User: The target is a type II toxin-antitoxin system HicB family antitoxin from Gemmatimonadota.

Target sequence: MSTKAENINYYMNLPYGERVLREVLEDGSSYYVARVVELEGCTSHGDTPAEALWNLQDAKLLYIETMLEDGLEPPLPRNQAVQRAT

Starting nanobody, numbered sequentially: QVQLQESGGGLVQPGGSLRLSCIASGRTSGIVSMGWFRQVPGKERTFVSGIFWSLETPYYVNSVKGRFTISRDRAKNTVYLQMNSLKPEDTAVYYCAAIYSITHSRYWGQGTQVTVSS

The predicted pose of the binder on its target:
Amino acid sequence: MSTKAENINYYMNLPYGERVLREVLEDGSSYYVARVVELEGCTSHGDTPAEALWNLQDAKLLYIETMLEDGLEPPLPRNQAVQRAT
Amino acid sequence: QVQLQESGGGLVQPGGSLRLSCIASGRTSGIVSMGWFRQVPGKERTFVSGIFWSLETPYYVNSVKGRFTISRDRAKNTVYLQMNSLKPEDTAVYYCAAIYSITHSRYWGQGTQVTVSS
Repeated sequence: MSTKAENINYYMNLPYGERVLREVLEDGSSYYVARVVELEGCTSHGDTPAEALWNLQDAKLLYIETMLEDGLEPPLPRNQAVQRAT
Repeated sequence: QVQLQESGGGLVQPGGSLRLSCIASGRTSGIVSMGWFRQVPGKERTFVSGIFWSLETPYYVNSVKGRFTISRDRAKNTVYLQMNSLKPEDTAVYYCAAIYSITHSRYWGQGTQVTVSS
């Protein structure tokens, strides 16, 4: 592996699954929670789906940085097998 | 302290174009993403577009997809919002936002007025 920054950028650019769900609060208001499918606990929120997804990139960066700093390898996205077969 | 300075707003006819710029200065080394919000008087600021500093994939609210393009210049700590095919409903004060990775704190600029009317 070349450098820590290059390693982080490699994972940041992998095709992780991202999902957004609407959450409704007790007062009837709502917000959106985004998560990275393959990275358990990697979540964010926002007032719109697009904002939640934008915030998710910061959460993903922190998640990947923390794993690599701890000597762990982040999980790979599930869809990599299709690309390798071609 | 980080300071954000927006520019490029103005008065334009429907169908016209403007390019907004936001320059970050001061303690910029912790900034990981930048984006644009807009606010109409009497309403909350709403997300328009955002970009993560090290990624090429931008994010857009649905109402501006295909019309607005966000881009960045890493060397100048600057983000741009190219606004094409402007509509009266795009009239708002546009604010630049920046996010630090360590604190996840948002910093805001002073805003730039965009007015779309005939």

Expert: All structures and binding outcomes here are computed, not measured.

User: The binder's CDR3 residue His104 hydrogen-bonds to target Asp58 and packs against it and Leu62. Would ordering glycine in place of His104 give me a better binder?

Expert: No, a worse one, by prediction, with no reliable pose. Glycine probably forfeits those contacts and loosens the loop.

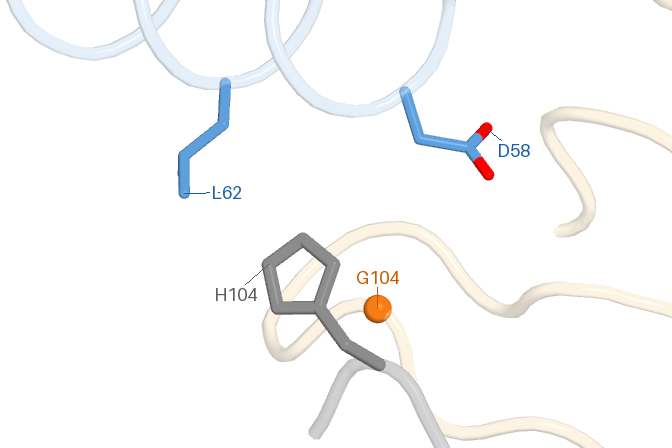
Glycine in place of His104 near target Asp58 and Leu62, with old side chains gray, new ones orange and target residues blue. Each close-up shows one of several predicted models, with close polar atoms joined by dashes; the discussion ignores those that don't recur across predictions.

User: The binder's Phe52, in CDR2, touches target Met12, Gln57, Asp58 and Leu61. Estimate how asparagine in place of Phe52, with phenylalanine in place of His104, affects binding.

Expert: It likely impairs binding, and no dependable pose emerges. Losing either the broad aromatic surface or histidine's hydrogen bond could be responsible.

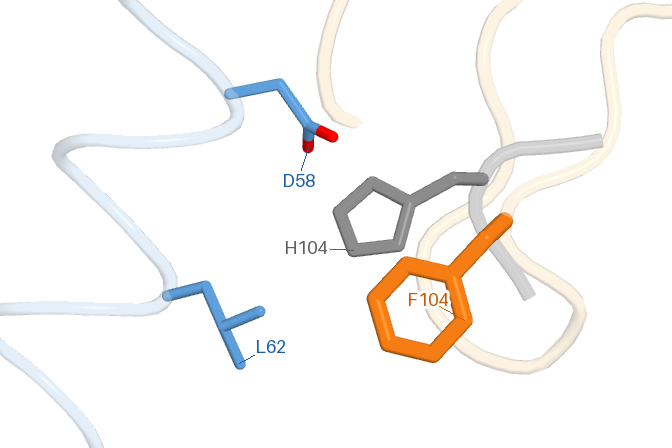
Phenylalanine in place of His104, overlaid on the earlier pose beside target Asp58 and Leu62.

User: The binder's Val32, in CDR1, contacts target Leu61, while its Leu55, in CDR2, contacts target Met12 and Gln57. What would you anticipate from histidine in place of Val32 and methionine in place of Leu55?

Expert: A predicted decline, with the binder's placement uncertain. This step cannot separate the two mutations.

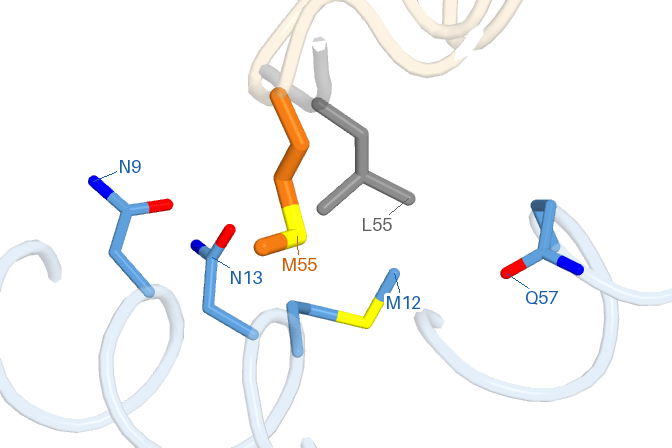
Methionine in place of Leu55, overlaid on the earlier pose near target Met12 and Gln57.

User: The binder's Gly35, in CDR1, grazes target Trp54. True or false: proline in place of Gly35 would boost affinity.

Expert: False; predicted affinity goes down, and no pose is convincing. Proline may distort the strand beside that tryptophan.

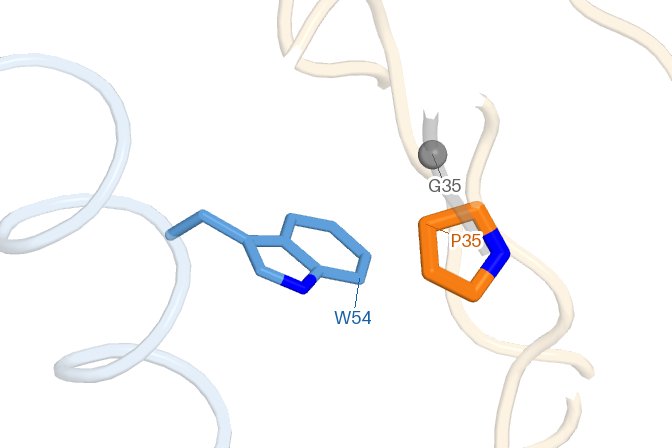
Proline in place of Gly35, beside target Trp54.

User: Back to the binder's Phe52 and His104, which both touch target Asp58. How would you classify isoleucine in place of Phe52 with arginine in place of His104?

Expert: Detrimental, as modelled. Arginine could in principle pair with aspartate, but no trustworthy pose supports that, and either mutation may be responsible.

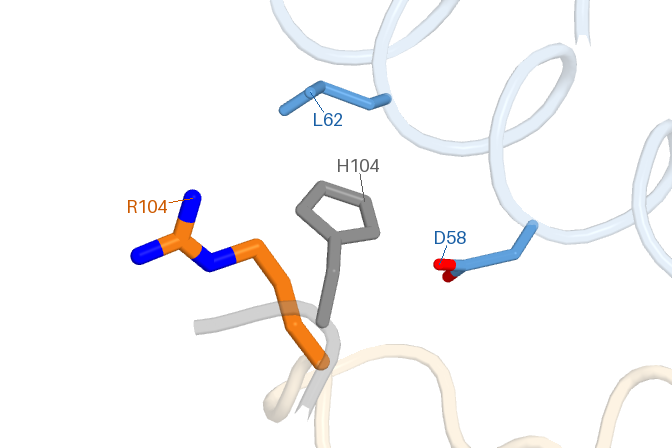
Arginine in place of His104, near target Asp58 and Leu62.

User: Is histidine in place of Val32, the binder residue against target Leu61, worth pursuing alone?

Expert: No, it is predicted to bind worse, without a settled pose. The ring may be too bulky here, which could also account for the earlier pair.

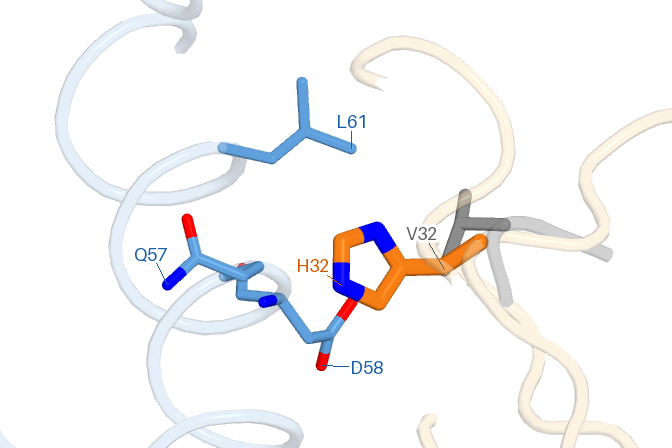
Histidine in place of Val32, overlaid on the earlier pose near target Asp58 and Leu61.

User: At that same contact with target Leu61, would serine in place of Val32 give me a better binder?

Expert: Yes, a better one, by prediction, and it becomes the incumbent. The binder's Ser32 and Ser33 both hydrogen-bond to target Asp58, while its His104 stops doing so. Its Ser101 now packs against target Asp58, and its Ile102 against Leu62. A small hydroxyl side chain seems to suit the carboxylate, fitting where histidine may not.

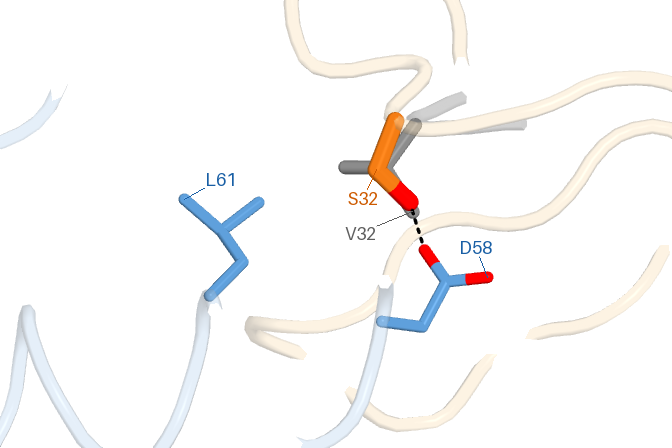
Serine in place of Val32, with target Asp58 and Leu61.

User: The binder's Ser101, in CDR3, rests against target Asp58. Estimate the effect of threonine in place of Ser101.

Expert: It likely impairs binding relative to the incumbent. Threonine keeps that contact and adds a hydrogen bond to Asp58, but binder Ile102 leaves target Leu62. The extra methyl may shift the loop, so an added hydrogen bond need not mean a gain.

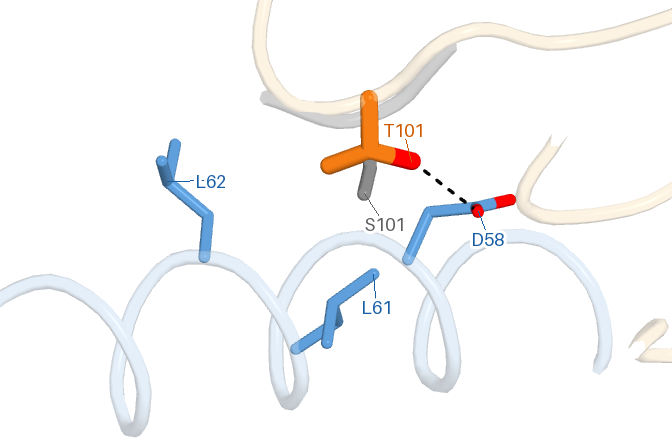
Threonine in place of Ser101, near target Asp58, Leu61 and Leu62.

User: The binder's Ile99, also in CDR3, lies against target Trp54 and Asp58. What would you anticipate from asparagine in place of Ile99?

Expert: A predicted improvement, making this the incumbent. Asparagine retains the Trp54 contact and hydrogen-bonds to Asp58. Binder Ser101 gains a hydrogen bond to the backbone of target Asp58 and contact with Leu61, and binder Arg106 reaches target Trp54. An amide is probably a better neighbor for the charged aspartate than a hydrocarbon.

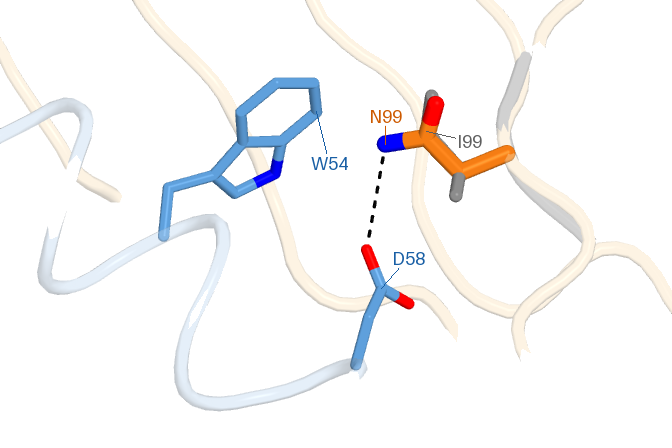
Asparagine in place of Ile99, with target Trp54 and Asp58.

User: The binder's Phe52 now touches target Met12, Gln57 and Leu61. True or false: isoleucine in place of Phe52 would boost affinity.

Expert: False; computed affinity falls. Of those three, isoleucine reaches only Gln57, and binder Ser101 loses its backbone hydrogen bond and Leu61 contact. In this design, the ring may help seat the neighboring loop.

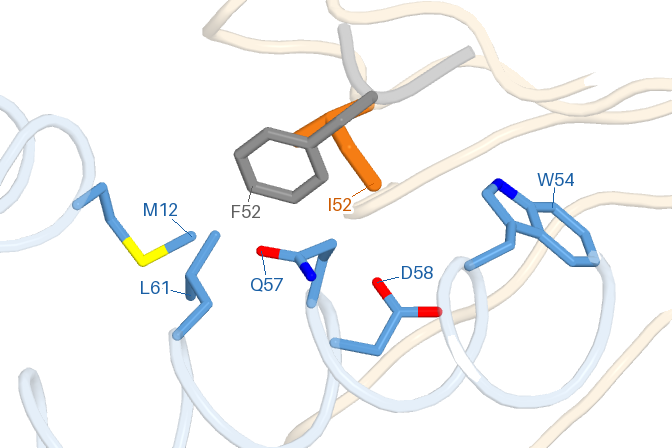
Isoleucine in place of Phe52, near target Met12, Gln57 and Leu61.

User: The binder's Ser33, in CDR1, packs against target Trp54 and hydrogen-bonds to Asp58. Classify tyrosine in place of Ser33.

Expert: Strongly detrimental in the prediction, leaving no credible pose. There is probably no room for a large ring between those target residues.

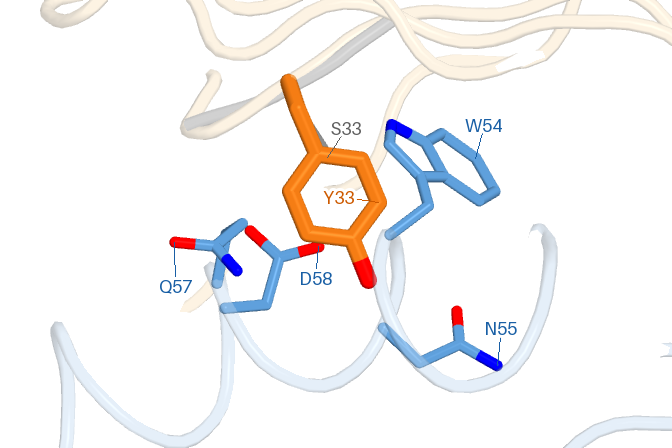
Tyrosine in place of Ser33, overlaid on the earlier pose near target Trp54 and Asp58.

User: Is proline in place of Phe52, the binder's ring against target Met12, Gln57 and Leu61, worth pursuing?

Expert: Not for binding; the prediction is about unchanged, so the incumbent stays. Proline keeps only Gln57, binder Ser101 loses the same contacts as with isoleucine, and binder Ile102 leaves target Leu62. The contacts don't explain why proline is tolerated, and they cast doubt on the ring's importance.

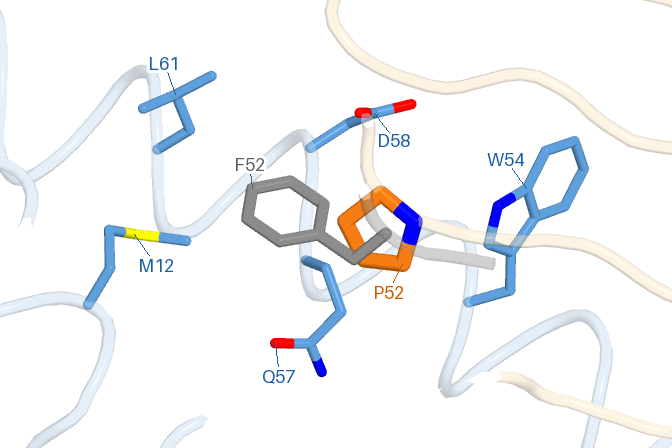
Proline in place of Phe52, near target Met12, Gln57 and Leu61.

User: The binder's Leu55 now only brushes target Met12 and Asn13. Its Ser101 touches target Asp58 and Leu61, hydrogen-bonding to the former's backbone. Would asparagine in place of Leu55 plus alanine in place of Ser101 give me a better binder?

Expert: Yes, a better one is predicted, and both mutations enter the incumbent. The asparagine just grazes target Asn13. Alanine keeps both packing contacts without the hydrogen bond, and binder Ile102 gains target Leu61. A compact residue may let CDR3 settle closer, or asparagine may suit an exposed spot; neither mutation can be credited alone.

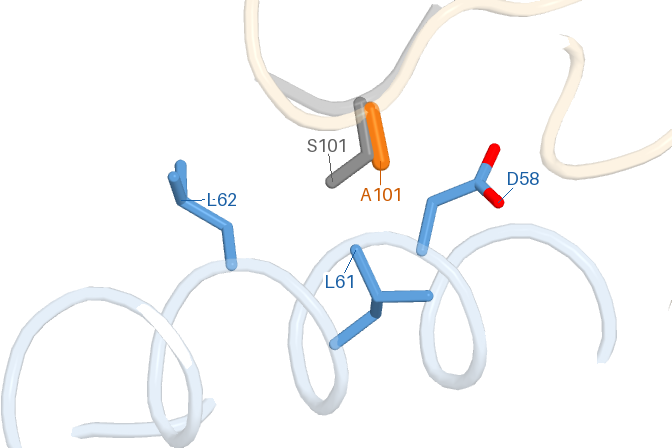
Alanine in place of Ser101, near target Asp58, Leu61 and Leu62.

User: The binder's Ser54, in CDR2, has no consistent target contact. Estimate the effect of isoleucine in place of Ser54.

Expert: It likely maintains binding, and the incumbent stands. Isoleucine reaches target Met12, but binder Ile102 loses target Leu61, perhaps an even trade.

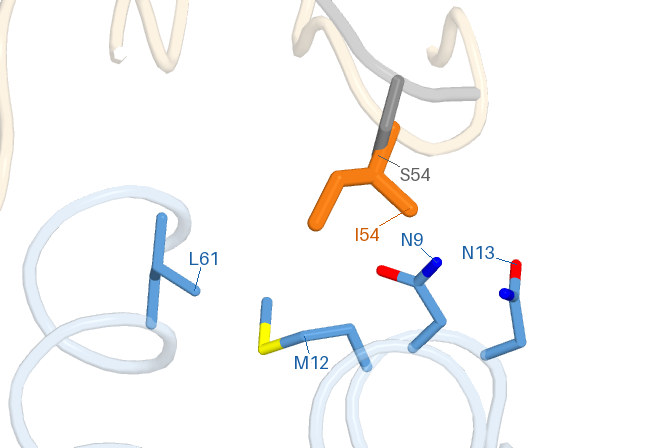
Isoleucine in place of Ser54, near target Met12 and Leu61.

User: In CDR2, the binder's Gly50 skims target Trp54, while its Tyr59 packs against target Leu53, Trp54 and Gln57 and hydrogen-bonds to Gln57. What would you anticipate from tyrosine in place of Gly50 and proline in place of Tyr59?

Expert: A steep predicted decline, with no reliable pose. The new tyrosine may crowd Trp54, while proline removes a well-connected ring and could disrupt the strand. Either might suffice.

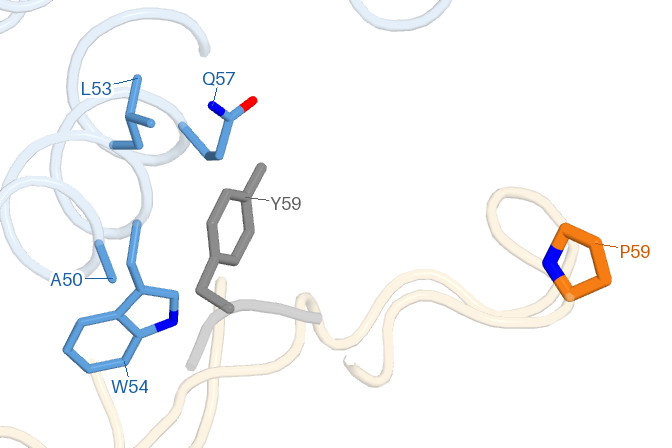
Proline in place of Tyr59, overlaid on the earlier pose near target Leu53, Trp54 and Gln57.

User: The binder's Met34, in CDR1, lightly touches target Trp54; its Asn99 packs there and hydrogen-bonds to target Asp58. True or false: isoleucine in place of Met34 with glycine in place of Asn99 would boost affinity.

Expert: False; modelled affinity drops sharply, and the pose is unresolved. Losing the amide is a plausible cause, though isoleucine might also disturb the binder's core.

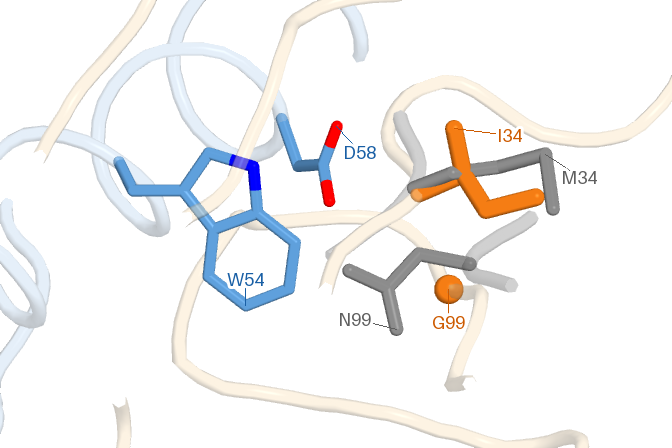
Glycine in place of Asn99 and isoleucine in place of Met34, overlaid on the earlier pose near target Trp54 and Asp58.

User: The incumbent's Phe52 still contacts target Met12, Gln57 and Leu61. Classify isoleucine in place of Phe52 in this background.

Expert: About neutral, as computed, so phenylalanine stays. Isoleucine again keeps only Gln57, and binder Ile51 loses its backbone hydrogen bond to target Trp54. The earlier penalty apparently depends on context, though the contacts don't clearly show how.

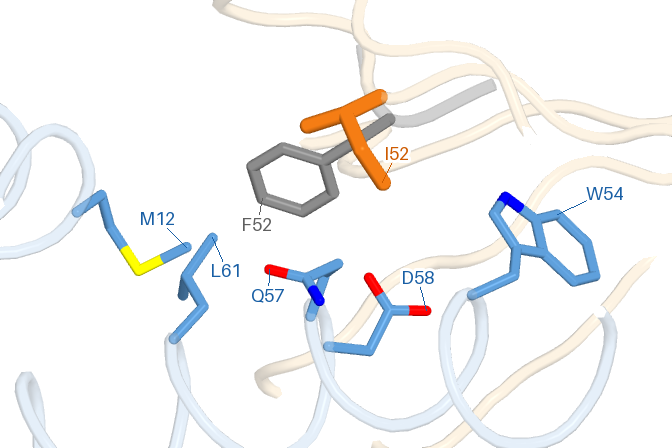
Isoleucine in place of Phe52 in the later background, near target Met12, Trp54, Gln57 and Leu61.

User: Which design is best overall, and what does this target want?

Expert: The best carries Ser32, Asn55, Asn99 and Ala101, and is predicted to bind far better than the start, with a confidently modelled interface.

Its sequence: QVQLQESGGGLVQPGGSLRLSCIASGRTSGISSMGWFRQVPGKERTFVSGIFWSNETPYYVNSVKGRFTISRDRAKNTVYLQMNSLKPEDTAVYYCAANYAITHSRYWGQGTQVTVSS

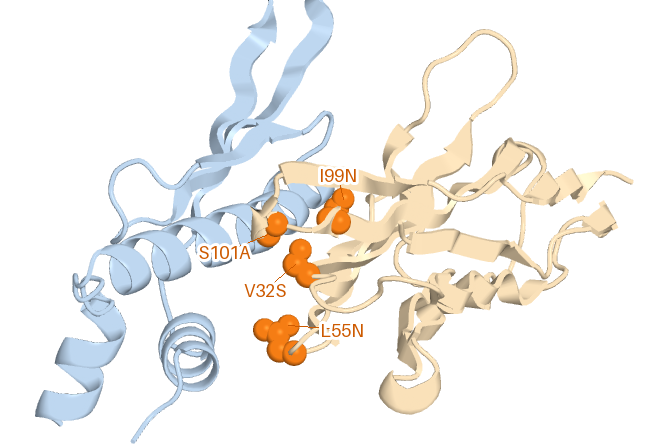
The final complex, with the target pale blue, the binder pale orange and side chains that differ from the start as orange spheres.

The predictions favor a binder built around the target's helical Trp54 and Asp58. Asp58 prefers small, neutral hydrogen-bond donors, supplied by binder Ser32, Ser33 and Asn99. Trp54 is enclosed by the last two and by binder Phe37, Phe47, Tyr59 and Arg106, with Tyr59 also hydrogen-bonding to target Gln57 and Arg106 to target Asn55.

Further along, target Leu61 and Leu62 take mostly nonpolar packing from binder Ala101, Ile102 and His104. Binder positions 52 and 54 appear more forgiving, although nothing tried there improves on the incumbent.

The predictions argue against rings at binder positions 32 and 33, proline at 35, threonine at 101 and, at least in the starting design, glycine at 104. Paired mutations also suggest, less certainly, keeping binder Gly50 small and preserving Tyr59 and Asn99.